Interviewer: The target is bacteriohemerythrin from a Burkholderiaceae bacterium.

Target sequence: MTHFVWTNNLNTGQPFIDEDHRKLVSMINTFHEFIEQGKGRDVTGKVLDNLITYYNVHFAREEMEMQRISYPLLEEHKQEHAGFIEEVTMLKKNFDSGATVNPVNVAHLLNDWLRNHIVKVDTKLAAALKAAK

Starting nanobody, numbered sequentially along the chain: DVQLVESGGGLVQAGGSLGLSCAASGTIGDRSPMGWYRQAPGKQREMVATSFRSGLTVYADSAKGRFTISRDNAKNTVYLQMNSLKPEDTAVYYCNYVKFSSGRGPKNYWGQGTQVTVSS

The two are predicted to dock like this:
Amino acid sequence: MTHFVWTNNLNTGQPFIDEDHRKLVSMINTFHEFIEQGKGRDVTGKVLDNLITYYNVHFAREEMEMQRISYPLLEEHKQEHAGFIEEVTMLKKNFDSGATVNPVNVAHLLNDWLRNHIVKVDTKLAAALKAAK
Amino acid sequence: DVQLVESGGGLVQAGGSLGLSCAASGTIGDRSPMGWYRQAPGKQREMVATSFRSGLTVYADSAKGRFTISRDNAKNTVYLQMNSLKPEDTAVYYCNYVKFSSGRGPKNYWGQGTQVTVSS
């Protein structure tokens, strides 16, 4: 499992968005470090709780900005956010009920979703925020 | 809408194996979870295995090491290979698809079920 590596194409140019994304990356990489120590299963539940909490705060900030500027893709962007939260919530529910969950695969899901969301969806919002100044 | 059709159930002796398949039709998000649940008489439906859109798989403890879920996204089909079957595995097995971002939370779709009976 490869740590999440920050690349320049992840920088949106919007300070609050970029700072929130760096925090999420830090949380994911801390999880990877626990997996390398053999502690992945022990911490998976706490990681999912913390990420759900932080993602909801981050998404609320993005959605407030979308409303402020009357962002044309607001509904599509909100659906991406809601879908991810629903997916992680389902995974947390399964974990809490005693299901076997591979921590390496959880880290892979988190890496892929965050990278794809930033590159494909958040960059469009960042451009719209810049244009609305 | 989504329609799910299970196949592969039947009668098998303890220690034997069965493979289940579930073909999905209709409008399918290629990233939404698909999985298998089961319901024994007088019991609640319980998760057996789920394949998430990332390739992440989740198993109930009762299935770990014996069952394998796999997925063919080109065919919209999910499979459950069940080995080392026990009489306790006797149940109706249901295919499940979860659609996220429906505006009212996740929506579950279910197949009609296929009976698995494991004799001692």
């Amino acid at each position: 499992m490869t740590h999440f590596v920050w690349t320049n194409n992840l920088n949106t140019g919007q300070p609050f968005i970029d700072e929130d994304h760096r925090k999420l990356v830090s949380m994911i990489n801390t999880f990877h470090e626990f997996i390398e120590q053999g502690k992945g299963r022990d911490v998976t539940g706490k990681v999912l709780d913390n990420l759900i909490t932080y993602y909801n705060v981050h998404f609320a900030r993005e959605e407030m900005e979308m409303q402020r500027i009357s962002y044309p893709l607001l509904e599509e962007h909100k659906q991406e956010h809601a879908g991810f939260i629903e997916e992680v919530t389902m995974l947390k529910k399964n974990f809490d009920s005693g299901a076997t969950v591979n921590p390496v695969n959880v880290a892979h899901l988190l890496n892929d979703w965050l990278r794809n969301h930033i590159v494909k969806v958040d960059t469009k919002l960042a451009a719209a925020l810049k244009a609305a100044k | 809408d989504v329609q799910l059709v299970e196949s592969g159930g039947g009668l098998v002796q303890a220690g034997g194996s069965l493979g289940l398949s579930c073909a999905a039709s209709g409008t399918i998000g290629d990233r939404s979870p698909m999985g298998w649940y089961r319901q024994a008489p007088g019991k609640q439906r319980e998760m057996v295995a789920t394949s998430f859109r990332s390739g992440l798989t989740v198993y109930a403890d009762s299935a770990k090491g014996r069952f394998t879920i796999s997925r063919d996204n080109a065919k919209n089909t999910v499979y459950l290979q069940m080995n080392s079957l026990k009489p306790e595995d006797t149940a109706v097995y249901y295919c499940n698809y979860v659609k996220f971002s429906s505006g009212r939370g996740p929506k579950n779709y279910w197949g009609q079920g296929t009976q698995v009976t494991v004799s001692s």

Designer: All structures and binding changes here are computed predictions, with nothing measured in a lab.

Interviewer: In the binder's CDR3, the backbone of S101 hydrogen-bonds to the target's E86. What does S101G do?

Designer: It is expected to help, and this variant becomes the current lead. G101 keeps the backbone bond, so the serine side chain appears dispensable. Glycine may let the loop settle more easily against the target's helix.

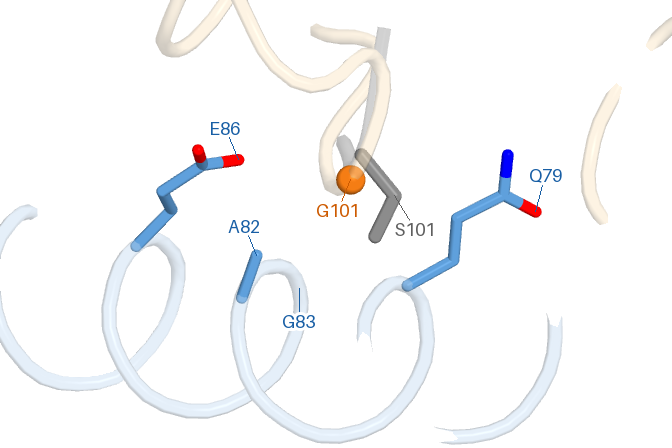
S101G beside target Q79, A82, G83 and E86, with the old side chain gray, the new one orange and target residues blue. Each close-up shows one of several predicted models, with close polar atoms joined by dashes; a bond that most other predictions lack is treated as absent in the text.

Interviewer: What about R53M/F100R/G101N? In CDR2, R53 touches target L109 and forms a salt bridge with E87. In CDR3, F100 lies against target G83, E86, E87 and M90, and G101 bonds to E86.

Designer: Predicted binding is far weaker, with no reliable placement on the target. Losing a salt bridge and an aromatic ring together could explain it, but their effects can't be separated.

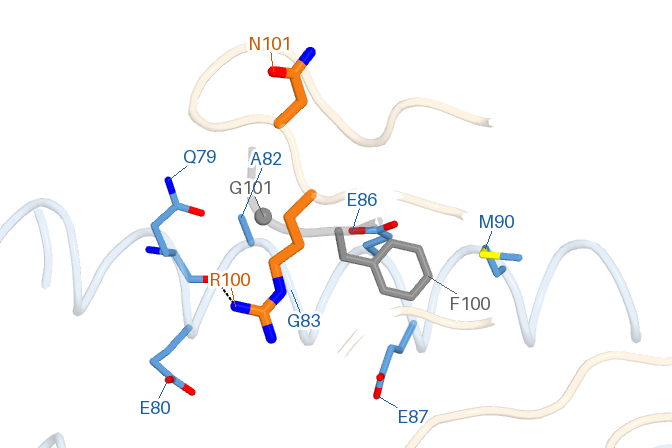
F100R and G101N with target G83, E86, E87, M90 and neighbors.

Interviewer: And T50L/Y59M/F100W? In CDR2, T50 grazes target M90 and N94, while Y59 makes a backbone-to-backbone hydrogen bond with target T100. The binder's F100 covers the helix around E86.

Designer: This is a much poorer predicted binder, and its position is uncertain. Leucine and tryptophan both add bulk near target M90, so crowding is one possibility.

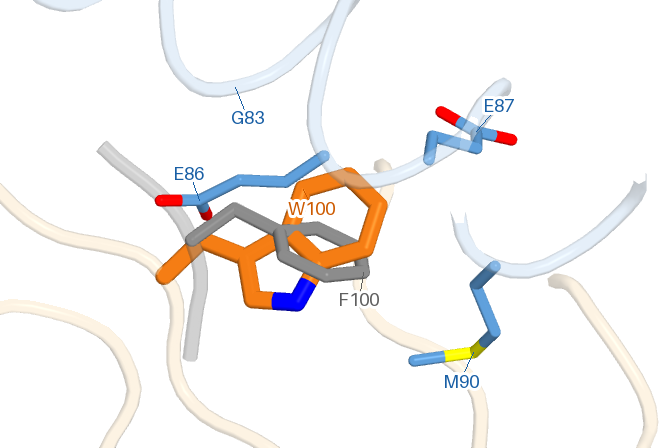
F100W with target G83, E86, E87 and M90.

Interviewer: F52, in CDR2, rests against target E87, M90 and L91. How does F52M fare alone?

Designer: It is computed to be strongly unfavorable, leaving no dependable binding geometry. Methionine is hydrophobic too, but its flexible chain probably can't replace a flat, rigid ring on this patch.

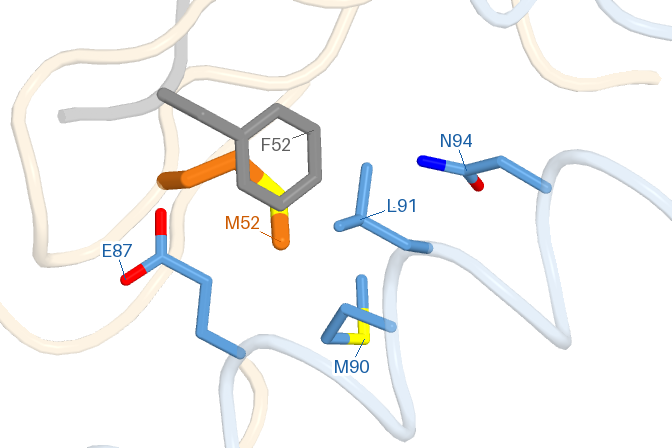
F52M with target E87, M90, L91 and N94.

Interviewer: Then F52L, putting a branched side chain at that same patch?

Designer: Again predicted binding is far weaker, and no convincing complex emerges. Together these single changes suggest that the site needs the ring's shape and breadth as well as hydrophobicity.

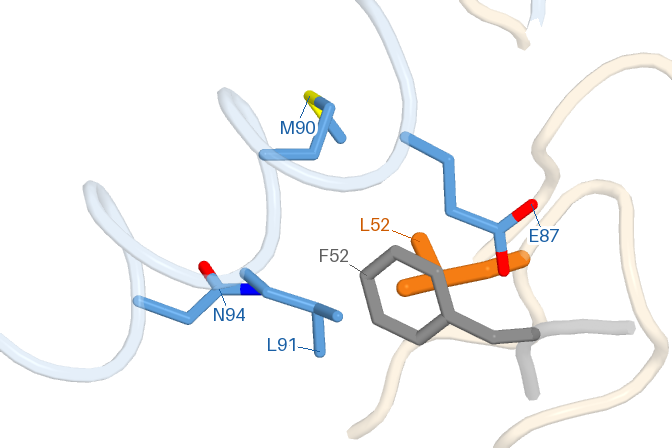
F52L with target E87, M90, L91 and N94.

Interviewer: Next is F52L/L56I/V98R/G105L. Besides F52's contacts, L56 in CDR2 meets target L91, N105 and V106. In CDR3, V98 touches target M90 and G105 brushes E86.

Designer: The combination is expected to hurt badly, and the binder finds no clear seat. F52L does that alone, so we learn little about the other changes.

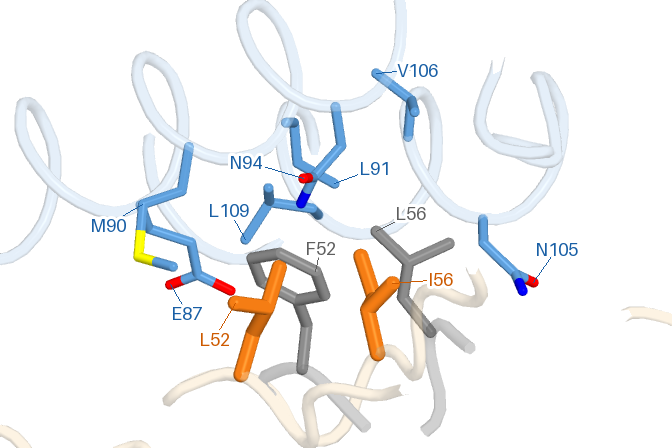
L56I and F52L with target E87, M90, L91, N105, V106, L109 and N94.

Interviewer: What of R31M/F52L/L56K/F100W? R31, in CDR1, sits near a like charge, target K120. The other three lie along the surface around target M90 and L91.

Designer: It is a far poorer predicted binder, without a trustworthy orientation. Any relief of charge repulsion fails to rescue a variant carrying F52L, and lysine at 56 would also put a charge beside hydrophobic residues.

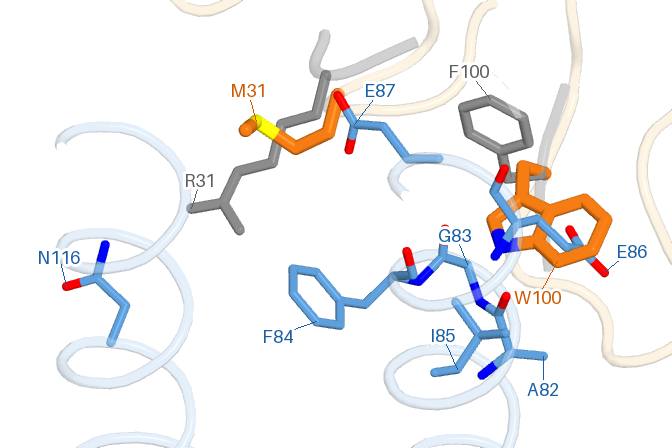
F100W and R31M, laid onto the earlier design's pose, with target G83, E86, E87, N116 and neighbors.

Interviewer: How about Y59N/F100I/G101N? Y59 and G101 bond through their backbones to target T100 and E86, respectively, and F100 reaches from target G83 to M90.

Designer: Predicted binding drops sharply, and the arrangement is unresolved. Isoleucine may cover the helix less well than a ring, or asparagine may restrict the loop, but neither is tested alone.

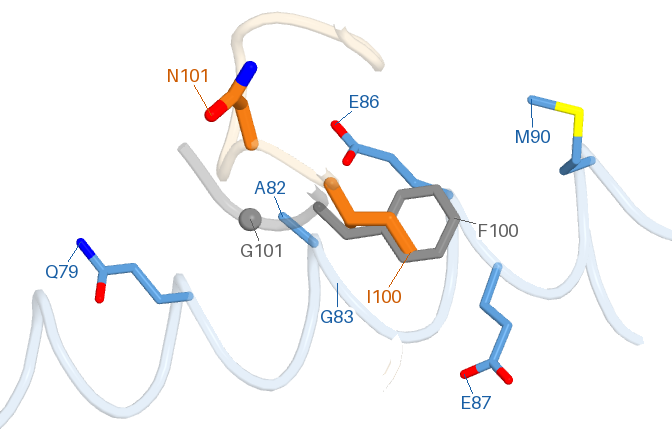
F100I and G101N with target G83, E86, E87, M90 and neighbors.

Interviewer: R31Y/Y59M/G101E changes the arginine near target K120 and those same two backbone-bonding residues. What happens?

Designer: It is computed to be very unfavorable, with no settled docking. Glutamate at 101 would bring a negative charge close to target E86, a plausible but unproven cause.

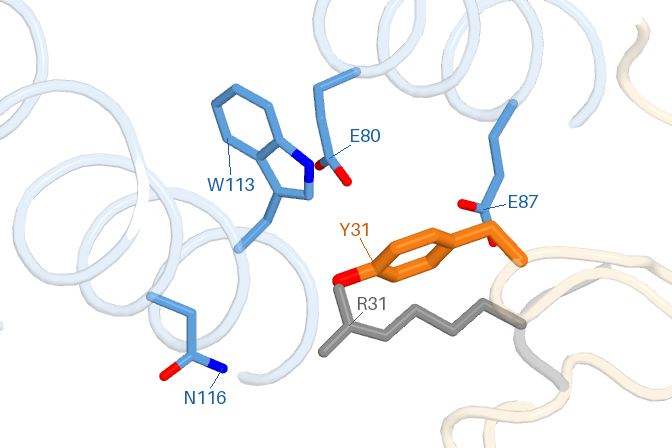
R31Y, laid onto the earlier design's pose, with target E80, E87, W113 and N116.

Interviewer: Consider R31K/F52Y/F100W/P106K. R31 is near target K120, both phenylalanines touch M90 and E87, and P106 in CDR3 leans on target E86.

Designer: These changes are expected to hurt greatly, and no firm placement remains. Keeping both positions aromatic isn't enough here. The larger side chains may fit poorly, or losing proline may loosen the loop.

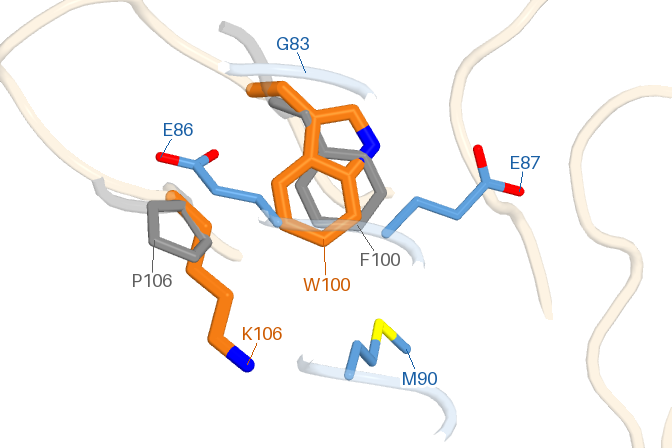
F100W and P106K with target G83, E86, E87 and M90.

Interviewer: And R31N/P33E/Y59I/V98I? P33 in CDR1 and V98 both contact target M90, while R31 lies near K120 and Y59 bonds to T100.

Designer: Predicted binding is much weaker, with the complex poorly defined. A charge and extra bulk beside the target's methionine could each be costly, though the other changes may contribute.

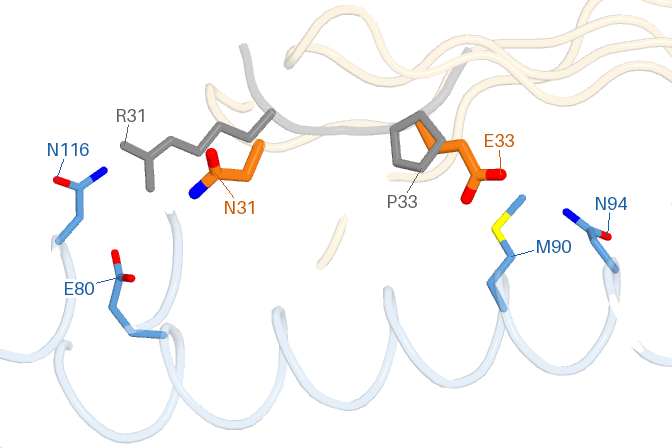
R31N and P33E, laid onto the earlier design's pose, with target E80, M90, N94 and N116.

Interviewer: R31G/P33L/F100W removes the side chain near target K120 and enlarges two that touch M90. The result?

Designer: A far poorer predicted binder, which again can't be placed with confidence. Crowding around target M90 would fit, although F100W always comes with other changes and can't take the blame alone.

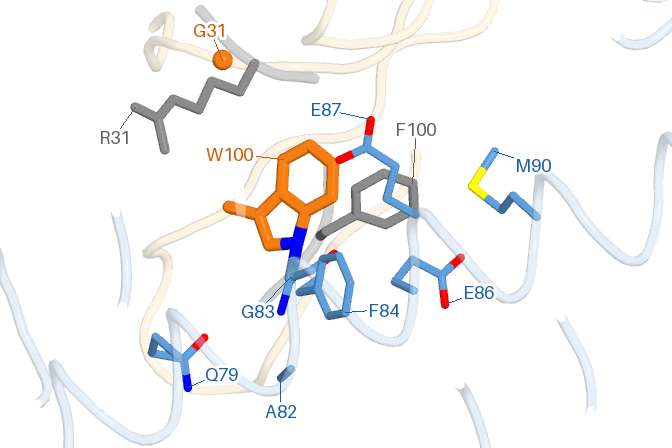
F100W and R31G with target G83, E86, E87, M90 and neighbors.

Interviewer: S102, in CDR3, has no lasting contact with the target. What does S102G do?

Designer: Predicted binding is essentially unchanged, so the current lead keeps its serine. Glycine makes no lasting contact either, which probably explains the indifference.

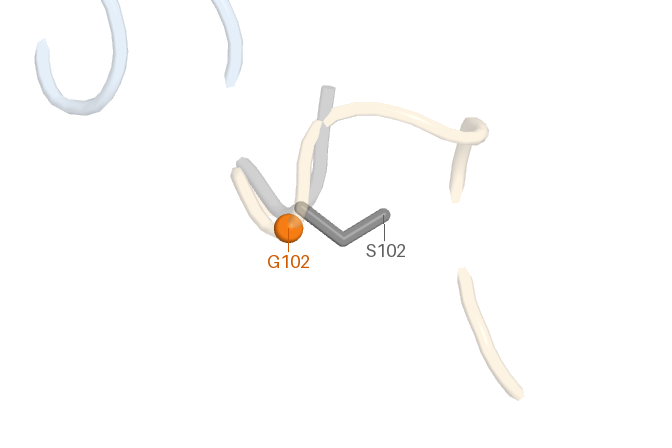
S102G, with no target residue close enough to be drawn.

Interviewer: Now P33A/L56I/V58A/K107E. P33 touches target M90, L56 meets L91, N105 and V106, and V58 in CDR2 contacts target N94 and V101. K107 in CDR3 has no steady partner.

Designer: The set is computed to be favorable, and all four changes enter the current lead. A33 still touches target M90, and I56 keeps leucine's contacts while adding L109. A58 retains target N94 but loses V101, and E107 remains unengaged. Elsewhere, the binder's R31 now rests on target G83, and its S54 hydrogen-bonds to E87. Smaller side chains and a reshaped hydrophobic contact may allow a closer fit, but no change can be credited individually.

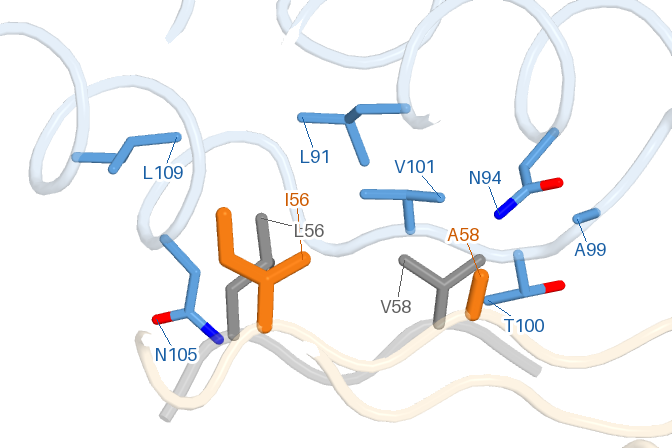
L56I and V58A with target L91, N94, V101, N105, L109 and neighbors.

Interviewer: What about G29S/V98A/N108H? V98 contacts target M90, while G29 in CDR1 and N108 in CDR3 make no consistent contact.

Designer: Predicted binding is stronger, and this becomes the current lead. A98 still meets target M90, H108 just brushes it, and S29 stays out of contact. The backbones of binder G103, R104 and G105 now hydrogen-bond to target E86. Meanwhile, R31 loses a salt bridge with target E87, A33 leaves M90, and P106 leaves E86. CDR3 seems to resettle around the glutamate, whose carboxylate suits backbone NH donors. The smaller residue at 98 may make room, though that is an inference from a combined change.

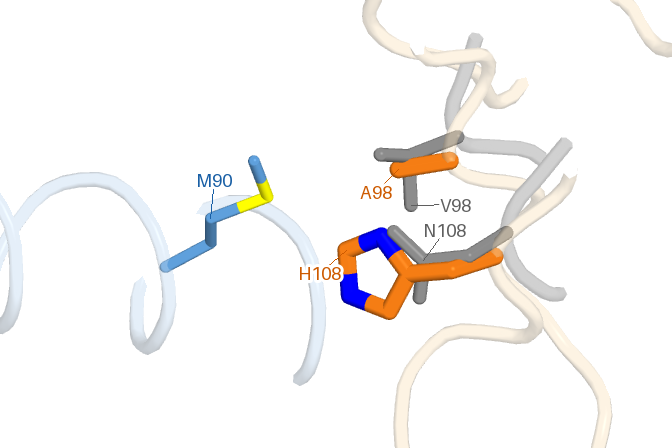
V98A and N108H with target M90.

Interviewer: Y59F removes a hydroxyl from the residue that pairs with the backbone of target T100. Does that matter?

Designer: It is computed to be about neutral, and the current lead keeps Y59. The backbone bond persists, so the hydroxyl seems unnecessary. The ring might still matter, since nonaromatic replacements appear only in combinations with much weaker predicted binding.

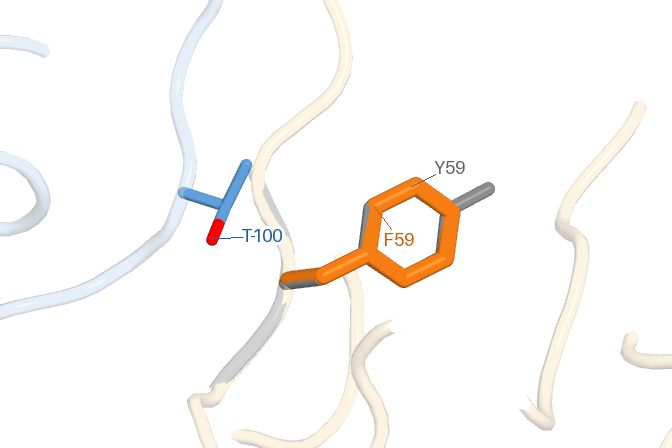
Y59F with target T100.

Interviewer: And R31G/F100Y/R104K? R31 rests on target G83, F100 covers G83, E86, E87 and M90, and R104's backbone bonds to E86.

Designer: This is expected to hurt severely, so the current lead stands. G31 loses steady contact, and K104 only skims target E86. Y100 keeps target G83, E86 and E87 but loses M90, as does the binder's A98. Uncovering the methionine while weakening the hold on the glutamate probably explains the drop, whichever change drives it.

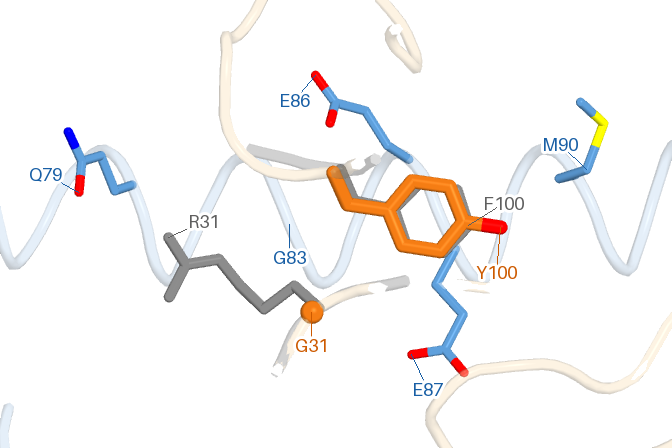
F100Y and R31G with target Q79, G83, E86, E87 and M90.

Interviewer: Which design is best overall?

Designer: The one carrying G29S/P33A/L56I/V58A/V98A/S101G/K107E/N108H. It is a far better predicted binder than the starting nanobody, with a confidently modelled interface.

Its sequence is: DVQLVESGGGLVQAGGSLGLSCAASGTISDRSAMGWYRQAPGKQREMVATSFRSGITAYADSAKGRFTISRDNAKNTVYLQMNSLKPEDTAVYYCNYAKFGSGRGPEHYWGQGTQVTVSS

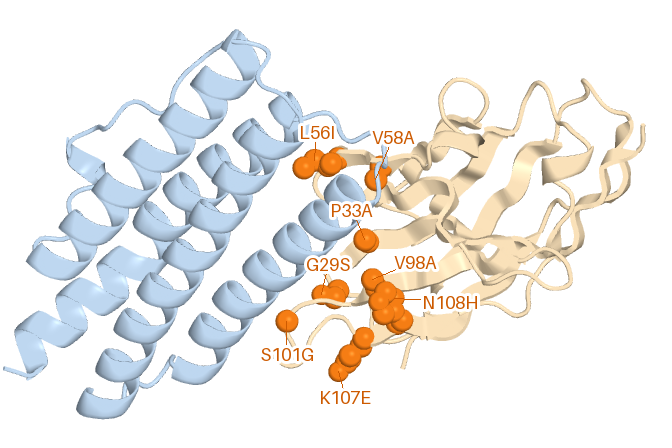
The whole final complex, with the target pale blue, the binder pale orange and side chains that differ from the start as orange spheres.

Interviewer: What does this target want from a binder?

Designer: The predictions favor hydrophobic cover over target M90 and L91, flanked by hydrogen bonds. Binder F52 has the clearest support, since methionine and leucine each sharply weaken predicted binding there. F100 spans the helix from target G83 to M90, and every variant replacing it fares much worse, though always alongside other changes.

Around those rings, the favored design uses a branched hydrophobic residue at 56 against target L91, V106 and L109, and small alanines at 33, 58 and 98. Its glycine-rich CDR3 offers backbone bonds to target E86 from positions 101, 103, 104 and 105. Binder S54 bonds to target E87, R31 rests on G83, and Y59 pairs with the backbone of T100, with phenylalanine serving about equally well.

Above all, the predictions argue against giving up the ring at 52. More tentatively, they discourage replacing F100, adding bulk or charge around target M90, and putting larger side chains at binder position 101.